# What a glutathione transferase asks of a small helical binder

The surface in question is a long, mostly greasy groove between helices. Leucines, isoleucines and alanines line its floor, aromatic residues from a loop and a strand form one wall, and charged residues dot the rim. It belongs to a glutathione transferase from flowering plants, and a 65-residue minibinder covers it with two helices joined by a short loop.

The structures, and every gain, loss or absence of change described here, are computational estimates, not measurements.

Target: MANSGEEKLKLYSYWRSSCAHRVRIALALKGLDYEYIPVNLLKGDQFDSDFKKINPMGTVPALVDGDVVINDSFAIIMYLDEKYPEPPLLPRDLHKRAVNYQAMSIVLSGIQPHQNLAVIRYIEEKINVEEKTAWVNNAITKGFTALEKLLVNCAGKHATGDEIYLADLFLAPQIHGAINRFQINMVLFLL

Starting binder, the first template: MKKKIGFISLVLGLLLIFIRFFEEDLKKMKDAGESEETIEEYEEELEDFKEFFRELRAVYRRLRR

Structure prediction before any mutation:
């Protein structure tokens, strides 16, 4: 008969990574149990040979679903949403779907590259800590300004209405990082 | 004016998403053998988040009056 040993989802994650955090929220929303496998990026765990076999890029998050290995938080989330469609992570309304993708894109291409650890370490080492701070602050502030304008007419309880969708999954970890990693004065910005 | 109130409400909702799933996150980290130092750091970040939530909620309530 079928084994009771159906393989549990595994997530290679670092607790300070906003990218990994998005996936953990998605798993929690869908009520999916998983094995959390820590990868401490500050200690260099991503260079471990066993981890490199799973993800040659050495990045988190990485999802393992049996024989399937998926890297990249967006790819993982869409995989999970398609395999486990309830609750859906995108609305049916065409415009609101597009706004969710736009919000995600602002985070992925407008903010995240500028706060990337390798980038900010390079700026700090080659220039100074003040320029690193200014660089990151500018990127986060511009991104949040764009997000405010994008979401103003569709936000309800959540980014595009009353349900949690893709935009929320990308924004919640970004807000957390802005406050706790980069000490952005969010009260001042919002006022 | 309405735009500011709406966006503040959105940020409050985003903070609640983090808080809602924190205990599950913490349990996963503990079960995986994360160090006590790491757990304490994450708990501290939650407390900072909760403080910001309370501050922002107070602002929101004043703007709604």
């Amino acid at each position: 008969m079928a084994n009771s040993g159906e393989e549990k989802l595994k997530l290679y994650s670092y607790w300070r990574s906003s990218c990994a955090h998005r996936v953990r929220i998605a798993l929690a929303l869908k009520g999916l149990d998983y094995e959390y496998i820590p990868v401490n990026l500050l200690k260099g765990d991503q260079f471990d040979s066993d981890f490199k076999k799973i993800n040659p890029m050495g990045t988190v998050p990485a999802l393992v679903d049996g024989d399937v290995v998926i890297n990249d938080s967006f790819a993982i989330i869409m995989y999970l949403d398609e395999k486990y469609p309830e609750p859906p992570l995108l609305p049916r309304d065409l415009h609101k779907r597009a706004v969710n993708y736009q919000a995600m894109s602002i985070v992925l291409s407008g903010i995240q590259p500028h706060q990337n650890l390798a980038v900010i370490r390079y700026i700090e080492e080659k220039i100074n800590v003040e320029e690193k701070t200014a660089w990151v602050n500018n990127a986060i502030t511009k991104g949040f300004t764009a997000l405010e304008k994008l979401l103003v007419n569709c936000a309800g309880k959540h980014a595009t209405g009353d349900e949690i969708y893709l935009a929320d999954l990308f924004l919640a970890p970004q807000i957390h990082g802005a406050i706790n990693r980069f000490q952005i004065n969010m009260v001042l910005f919002l006022l | 004016m309405k735009k500011k109130i709406g966006f503040i409400s959105l940020v409050l909702g985003l903070l609640l998403i983090f808080i809602r799933f924190f205990e599950e996150d913490l349990k996963k980290m503990k079960d995986a053998g994360e160090s006590e130092e790491t757990i304490e750091e994450y708990e501290e970040e939650l407390e900072d988040f909760k403080e910001f939530f309370r501050e922002l909620r107070a602002v929101y309530r004043r703007l709604r009056r």

Mutations are always in the binder. A candidate replaces the template only if it is predicted to be better.

## The charged rim and the aromatic wall

In the template, Asp25 forms a salt bridge with the target's Arg24. Lys28 forms one with the target's Asp33 and hydrogen-bonds to the backbone of its Tyr34. Glu45 rests on the target's Trp15 and Asn180 and hydrogen-bonds to its His176. What do Asp25→Glu, Lys28→Asp and Glu45→Tyr do together?

This candidate is expected to be a far weaker binder, so the template stays. Glu25 keeps its salt bridge, but Asp28 finds no steady partner and Tyr45 holds only Trp15. A likely contributor is charge, since Asp28 is an acid near the target's own Asp33. The three effects cannot be separated.

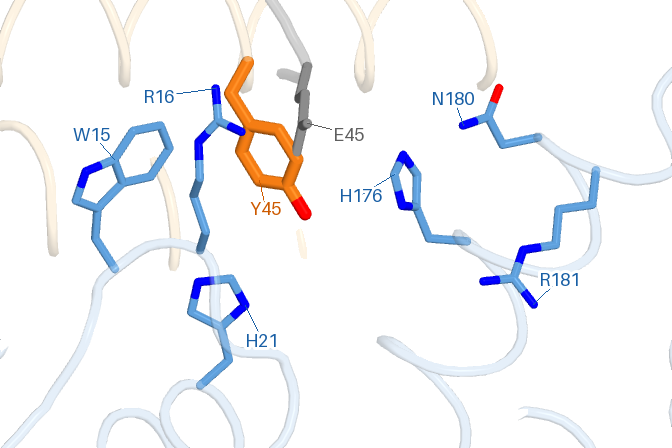
Glu45→Tyr beside the target's Trp15, Arg16, His21, His176, Asn180 and Arg181, with the old side chain gray, the new one orange and the target's residues blue. In every panel, a dashed line is a polar contact in that particular model; the discussion ignores those that don't recur across predictions.

Leu15 lightly touches the target's Ile175 and Ile179, Ala32 sits against Tyr36 and Pro38, and Glu34 leans on Pro38. Can Leu15→Lys, Ala32→Phe and Glu34→Met improve on that?

Together they are expected to hurt, and the template is kept. Lys15 loses its light contact, Phe32 only grazes Tyr36, and Met34 still reaches Pro38. A charged lysine probably suits the isoleucines poorly, though the blame may be shared.

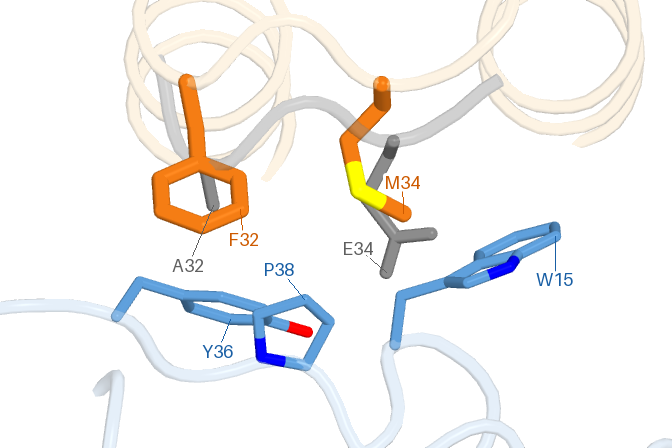
Ala32→Phe and Glu34→Met near the target's Trp15, Tyr36 and Pro38.

What if Ser9, which brushes the target's Gly156, becomes larger, Asp25 loses its charge, and Phe52, lying on Ile179, Met186 and Val187, grows? The mutations are Ser9→Leu, Asp25→Thr and Phe52→Trp.

The candidate is expected to be a weaker binder than the template, which remains. Leu9 makes no steady contact, and Trp52 touches the same three residues as before. Thr25 hydrogen-bonds to Arg24 but, being uncharged, cannot replace the salt bridge, which may be part of the cost.

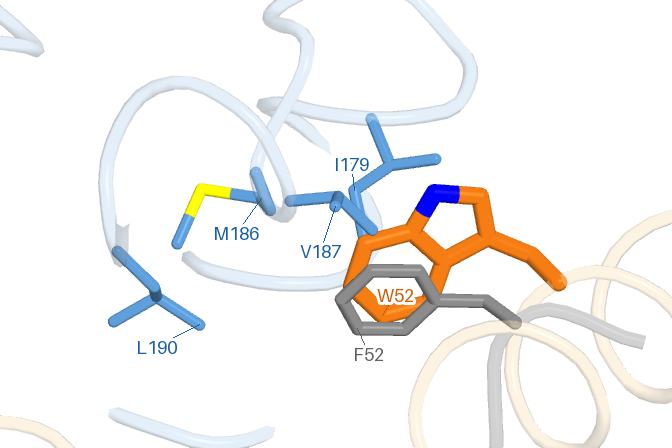
Phe52→Trp among the target's Ile179, Met186, Val187 and Leu190.

Lys28 also lies along the target's Tyr34 and Tyr36, so would an aromatic ring do as well there? Lys28→Phe tests this alongside Asp48→Asn, at a position that barely meets the target's Asn180.

This pair is expected to hurt badly, and the template does not change. Phe28 stays on both tyrosines but gives up the salt bridge and the hydrogen bond, while Asn48 has no steady contact. The lost charge pairing may matter, but this candidate cannot show which mutation is responsible.

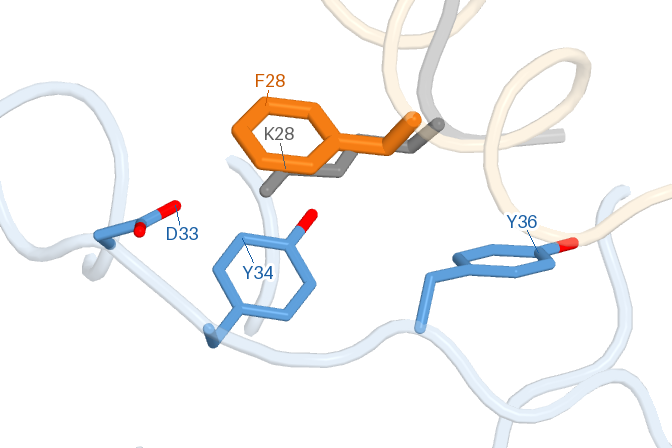
Lys28→Phe beside the target's Asp33, Tyr34 and Tyr36.

## The small loop and the arginine corner

Could Ser9 reach the loop at Gly156 with a ring instead? Here Ser9→Tyr comes with Ala32→Gly, which trims a residue resting on Tyr36 and Pro38, and with Asp48→Asn.

This candidate is expected to be a stronger binder, and all three mutations pass into the new template. Tyr9 now covers the target's Gly156 and Lys157, and Asn48 hydrogen-bonds to Asn180. Gly32 touches its partners only lightly, yet nearby Glu34 gains a hydrogen bond to Tyr36. Tyrosine's larger surface is a plausible benefit, but the credit belongs to the group.

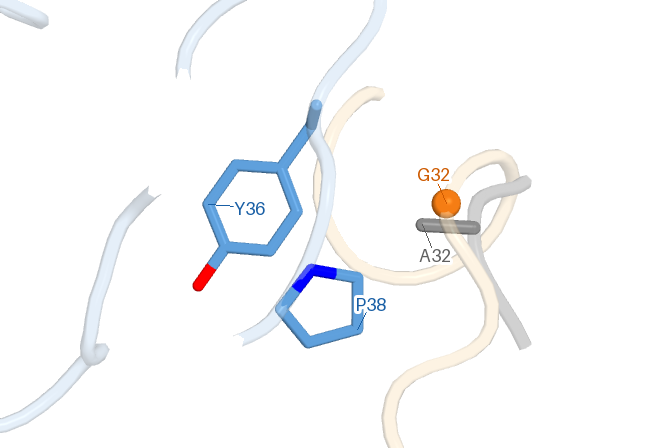
Ala32→Gly near the target's Tyr36 and Pro38.

In this template Glu45 also forms a salt bridge with the target's Arg181, and its backbone hydrogen-bonds to Asn180. Does it need its charge? Glu45→Gln is tried with Asp25→Glu and with Ile8→Trp, at a position packed on the target's Leu190.

A large loss is predicted, so the template holds. Trp8 actually gains contacts, adding Leu191 and a hydrogen bond to the backbone of Leu190, and Glu25 keeps its salt bridge. Gln45 still hydrogen-bonds to His176 but loses Arg181 and Trp15. A neutral side chain cannot form that salt bridge, which may explain some of the drop.

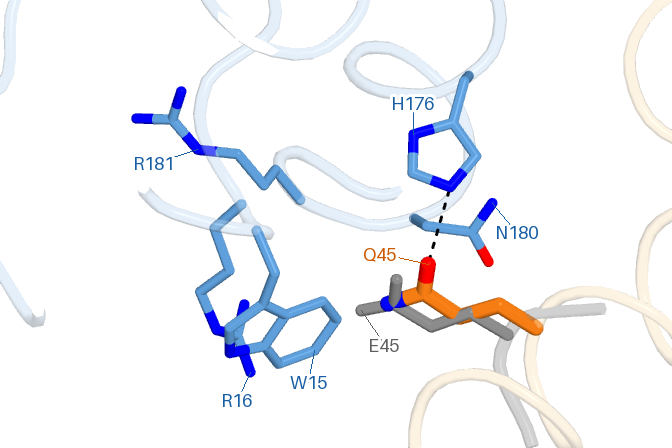
Glu45→Gln near the target's Trp15, Arg16, His176, Asn180 and Arg181.

Leu10 nestles against the target's Leu151, Ala155, His158 and Ala159. Is there room for more, if Leu10→Phe joins Glu34→Tyr and Glu45→Asp?

The trio is expected to hurt, leaving the template in place. Phe10 swaps Leu151 for Leu171, Tyr34 adds Trp15 while keeping its hydrogen bond to Tyr36, and Asp45 trades the salt bridge with Arg181 for one with Arg16. Meanwhile Tyr9 loses both its loop contacts. Phenylalanine's extra bulk may crowd this region, though the other two changes could contribute.

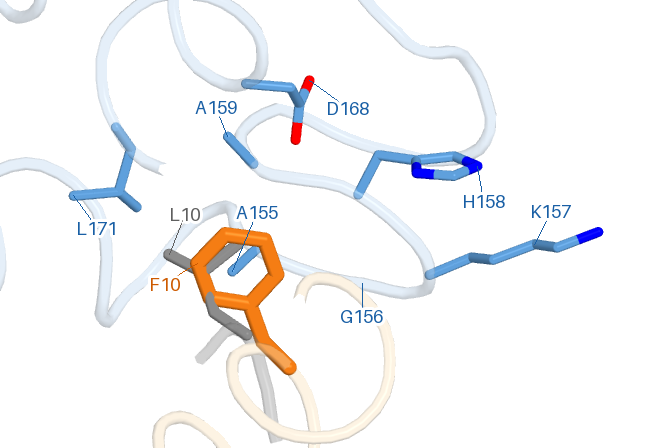
Leu10→Phe among the target's Ala155, Gly156, Lys157, His158, Ala159, Asp168 and Leu171.

And if Leu10 is removed almost entirely? Leu10→Gly arrives with Tyr42→Gln, at a residue lying on Trp15, and Glu55→Tyr, at one touching Val187.

This candidate is expected to be a much weaker binder, and the template survives. Gln42 and Tyr55 keep their partners, whereas Gly10 retains only a backbone-to-backbone hydrogen bond with Gly156. Lacking a side chain, glycine leaves greasy surface uncovered, a likely though not isolated cause.

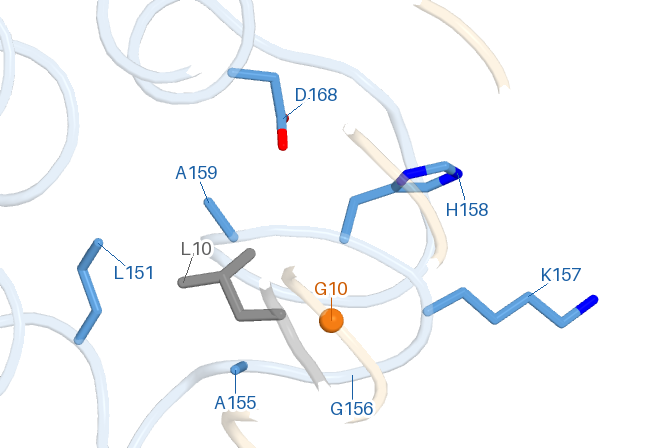
Leu10→Gly near the target's Leu151, Ala155, Gly156, Lys157, His158, Ala159 and Asp168.

## The histidine helix and the greasy groove

Phe49 packs on the target's Ile175, His176 and Ile179. Would an acid be tolerated there? Phe49→Glu is paired with Thr38→Val, at a residue set against Trp15.

The pair is expected to help, and both mutations enter the new template. Glu49 leaves the isoleucines but hydrogen-bonds to His176 and Asn180, while Val38 stays on Trp15. An acidic side chain plausibly suits these polar neighbors, although valine's share is unknown.

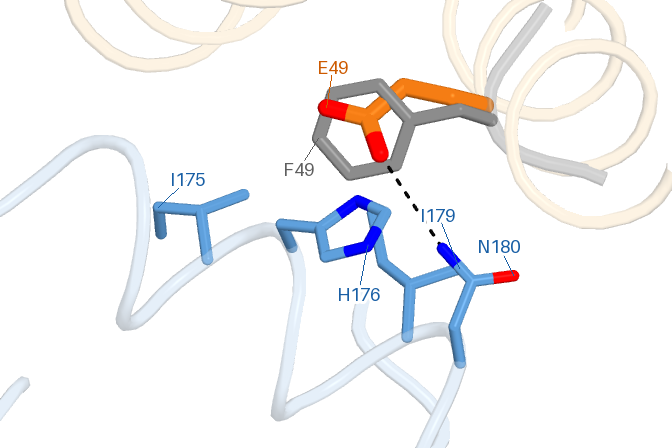
Phe49→Glu beside the target's Ile175, His176, Ile179 and Asn180.

How particular is the groove about the shape of its greasy partners? Phe7→Met alters a residue on the target's Glu148 and Leu190, and Val11→Ile one on Ile175 and Leu190.

No real difference is predicted, so the template stays. Met7 keeps Glu148 but not Leu190, and Ile11 keeps both its contacts. All these side chains are nonpolar, which may be why the exchange is tolerated.

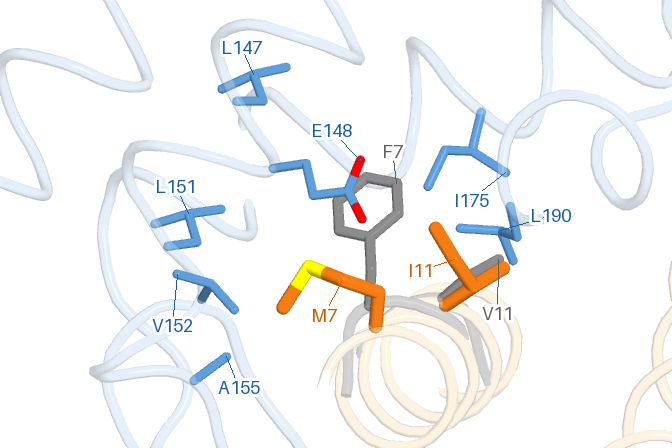
Phe7→Met and Val11→Ile among the target's Leu147, Glu148, Leu151, Val152, Ala155, Ile175 and Leu190.

Does Lys28 matter as much in this template, where it still binds Asp33 and the backbone of Tyr34? Lys28→Phe returns, now with Val11→Ile.

The candidate is expected to perform about the same as the template, which is retained. Phe28 packs on Asp33 and Tyr34 without the salt bridge or hydrogen bond, and Ile11 keeps its partners. The contacts do not explain why the earlier large loss is absent.

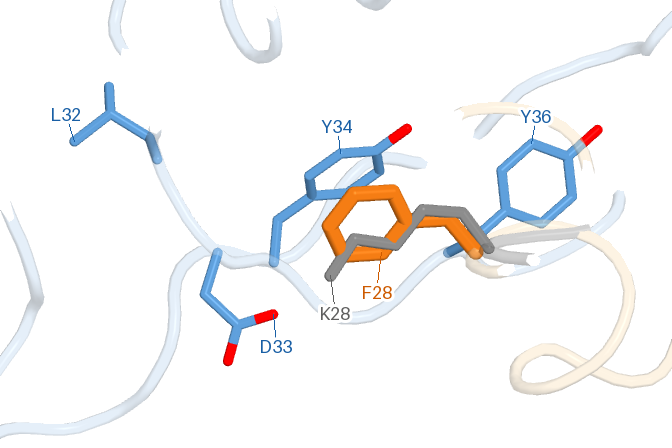
Lys28→Phe near the target's Leu32, Asp33, Tyr34 and Tyr36.

What about two lighter contacts: Leu15, which grazes Ile175 and Ile179, and Glu41, which sits on Trp15? The mutations are Leu15→Met and Glu41→Ala.

Again the prediction is neutral, and the template is unchanged. Met15 settles on Ile179 and Ala41 still meets Trp15. Methionine preserves leucine's nonpolar character, a simple reason it may be accepted.

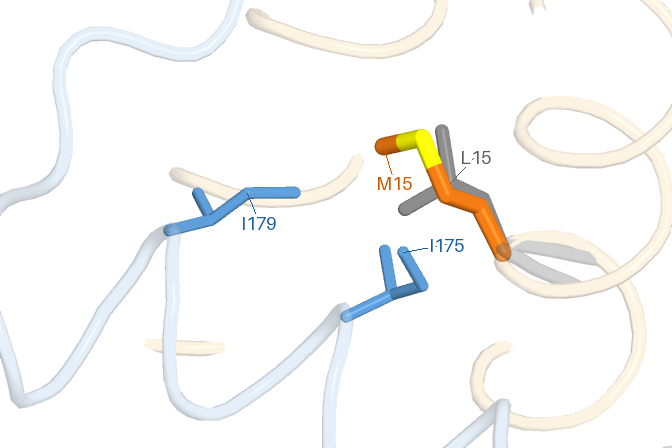
Leu15→Met beside the target's Ile175 and Ile179.

## The strand edge, Trp15 and the loop

Can large rings win new surface at the binder's turn? Gly33→Trp replaces a residue that skims Pro38, and Arg20→Tyr one that skims Leu29 and Ile164.

Together they are expected to hurt, and the template is kept. Trp33 does pack on Tyr34 and Tyr36, but Tyr20 has no steady contact, and Ile17 and Glu24 lose Ile25 and Ala28. The contacts do not settle which mutation costs more.

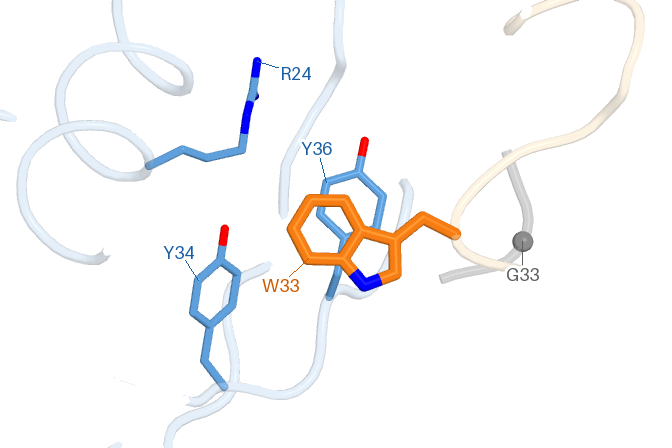
Gly33→Trp near the target's Arg24, Tyr34 and Tyr36, with the old binder laid onto the new pose.

Suppose Lys28→Phe is combined with Glu41→Ala, giving up a charge at each site. Do the salt bridge to Asp33 and the contact with Trp15 prove essential?

The candidate is expected to match the template, which therefore stays. Phe28 packs on Asp33 and Tyr34, Ala41 remains on Trp15, and Tyr42 gains a hydrogen bond to Arg24. Packing may make up for the lost charge pairing.

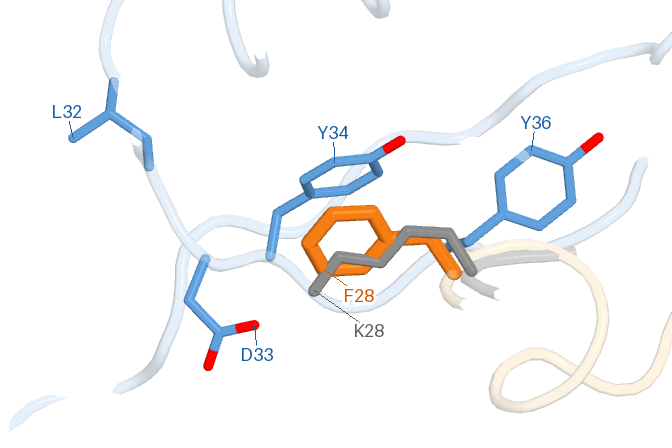
Lys28→Phe among the target's Leu32, Asp33, Tyr34 and Tyr36.

Would a polar side chain serve at Leu10, now resting on His158 and Ala159? Leu10→Asn is joined by Met29→Tyr, at a residue packed on Trp15 and Tyr36.

This candidate is expected to be a weaker binder, and the template stands. Tyr29 keeps its partners and adds a hydrogen bond to Arg24, but Asn10 only grazes the loop. Asparagine's polarity probably fits this greasy patch poorly, though Tyr29 is not cleared.

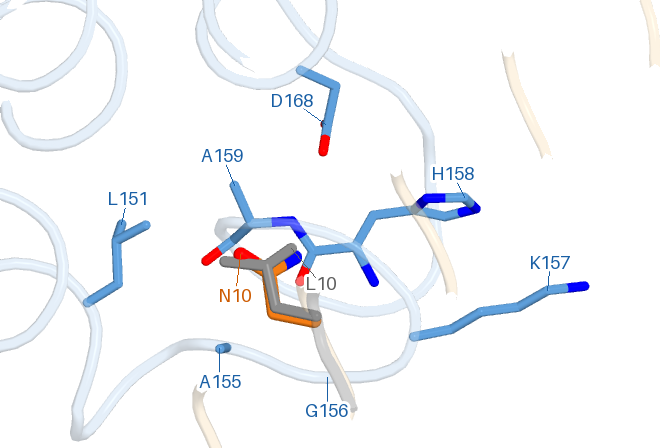
Leu10→Asn near the target's Leu151, Ala155, Gly156, Lys157, His158, Ala159 and Asp168.

## What this target wants from a binder

The best design is the template carrying Ser9→Tyr, Ala32→Gly, Thr38→Val, Asp48→Asn and Phe49→Glu, and it is expected to be a stronger binder than the starting one.

Final binder: MKKKIGFIYLVLGLLLIFIRFFEEDLKKMKDGGESEEVIEEYEEELENEKEFFRELRAVYRRLRR

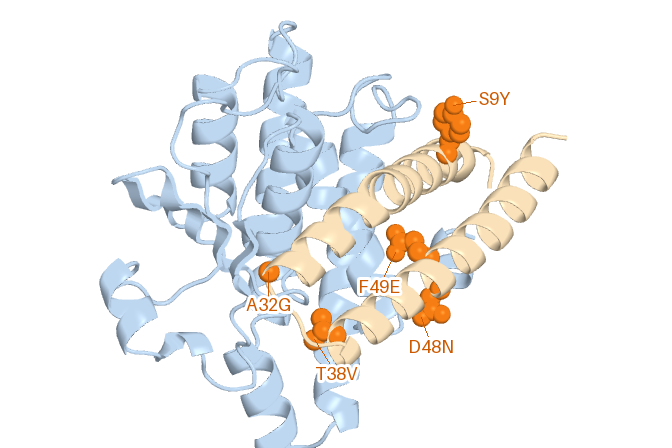
The whole final complex, with the target pale blue, the binder pale orange and the side chains that differ from the start as orange spheres.

The predictions favor a greasy first helix: Phe7, Val11, Leu14, Ile17 and Phe21 fill the groove, and swaps between nonpolar side chains at 7 and 11 look harmless. Leu10 appears best left alone, since phenylalanine, glycine and asparagine all appear in weaker candidates, though never by themselves. Tyrosine at 9 and glycine at 32 belong to a favorable set.

Around the rim, charge deserves care. Asp25 faces Arg24, and Glu45 faces His176 and Arg181; every candidate that changes either is predicted to be weaker, always with other mutations present. Position 28 is less clear: phenylalanine is neutral in the later template but part of a large loss in the first, and aspartate also appears in a large loss. On the second helix, the predictions favor asparagine at 48 and glutamate at 49, near Asn180 and His176, with valine at 38 against Trp15.

What to avoid, then, is a polar or missing side chain at 10, an acid at 28 near Asp33, and the assumption that a bigger ring or an extra contact must help.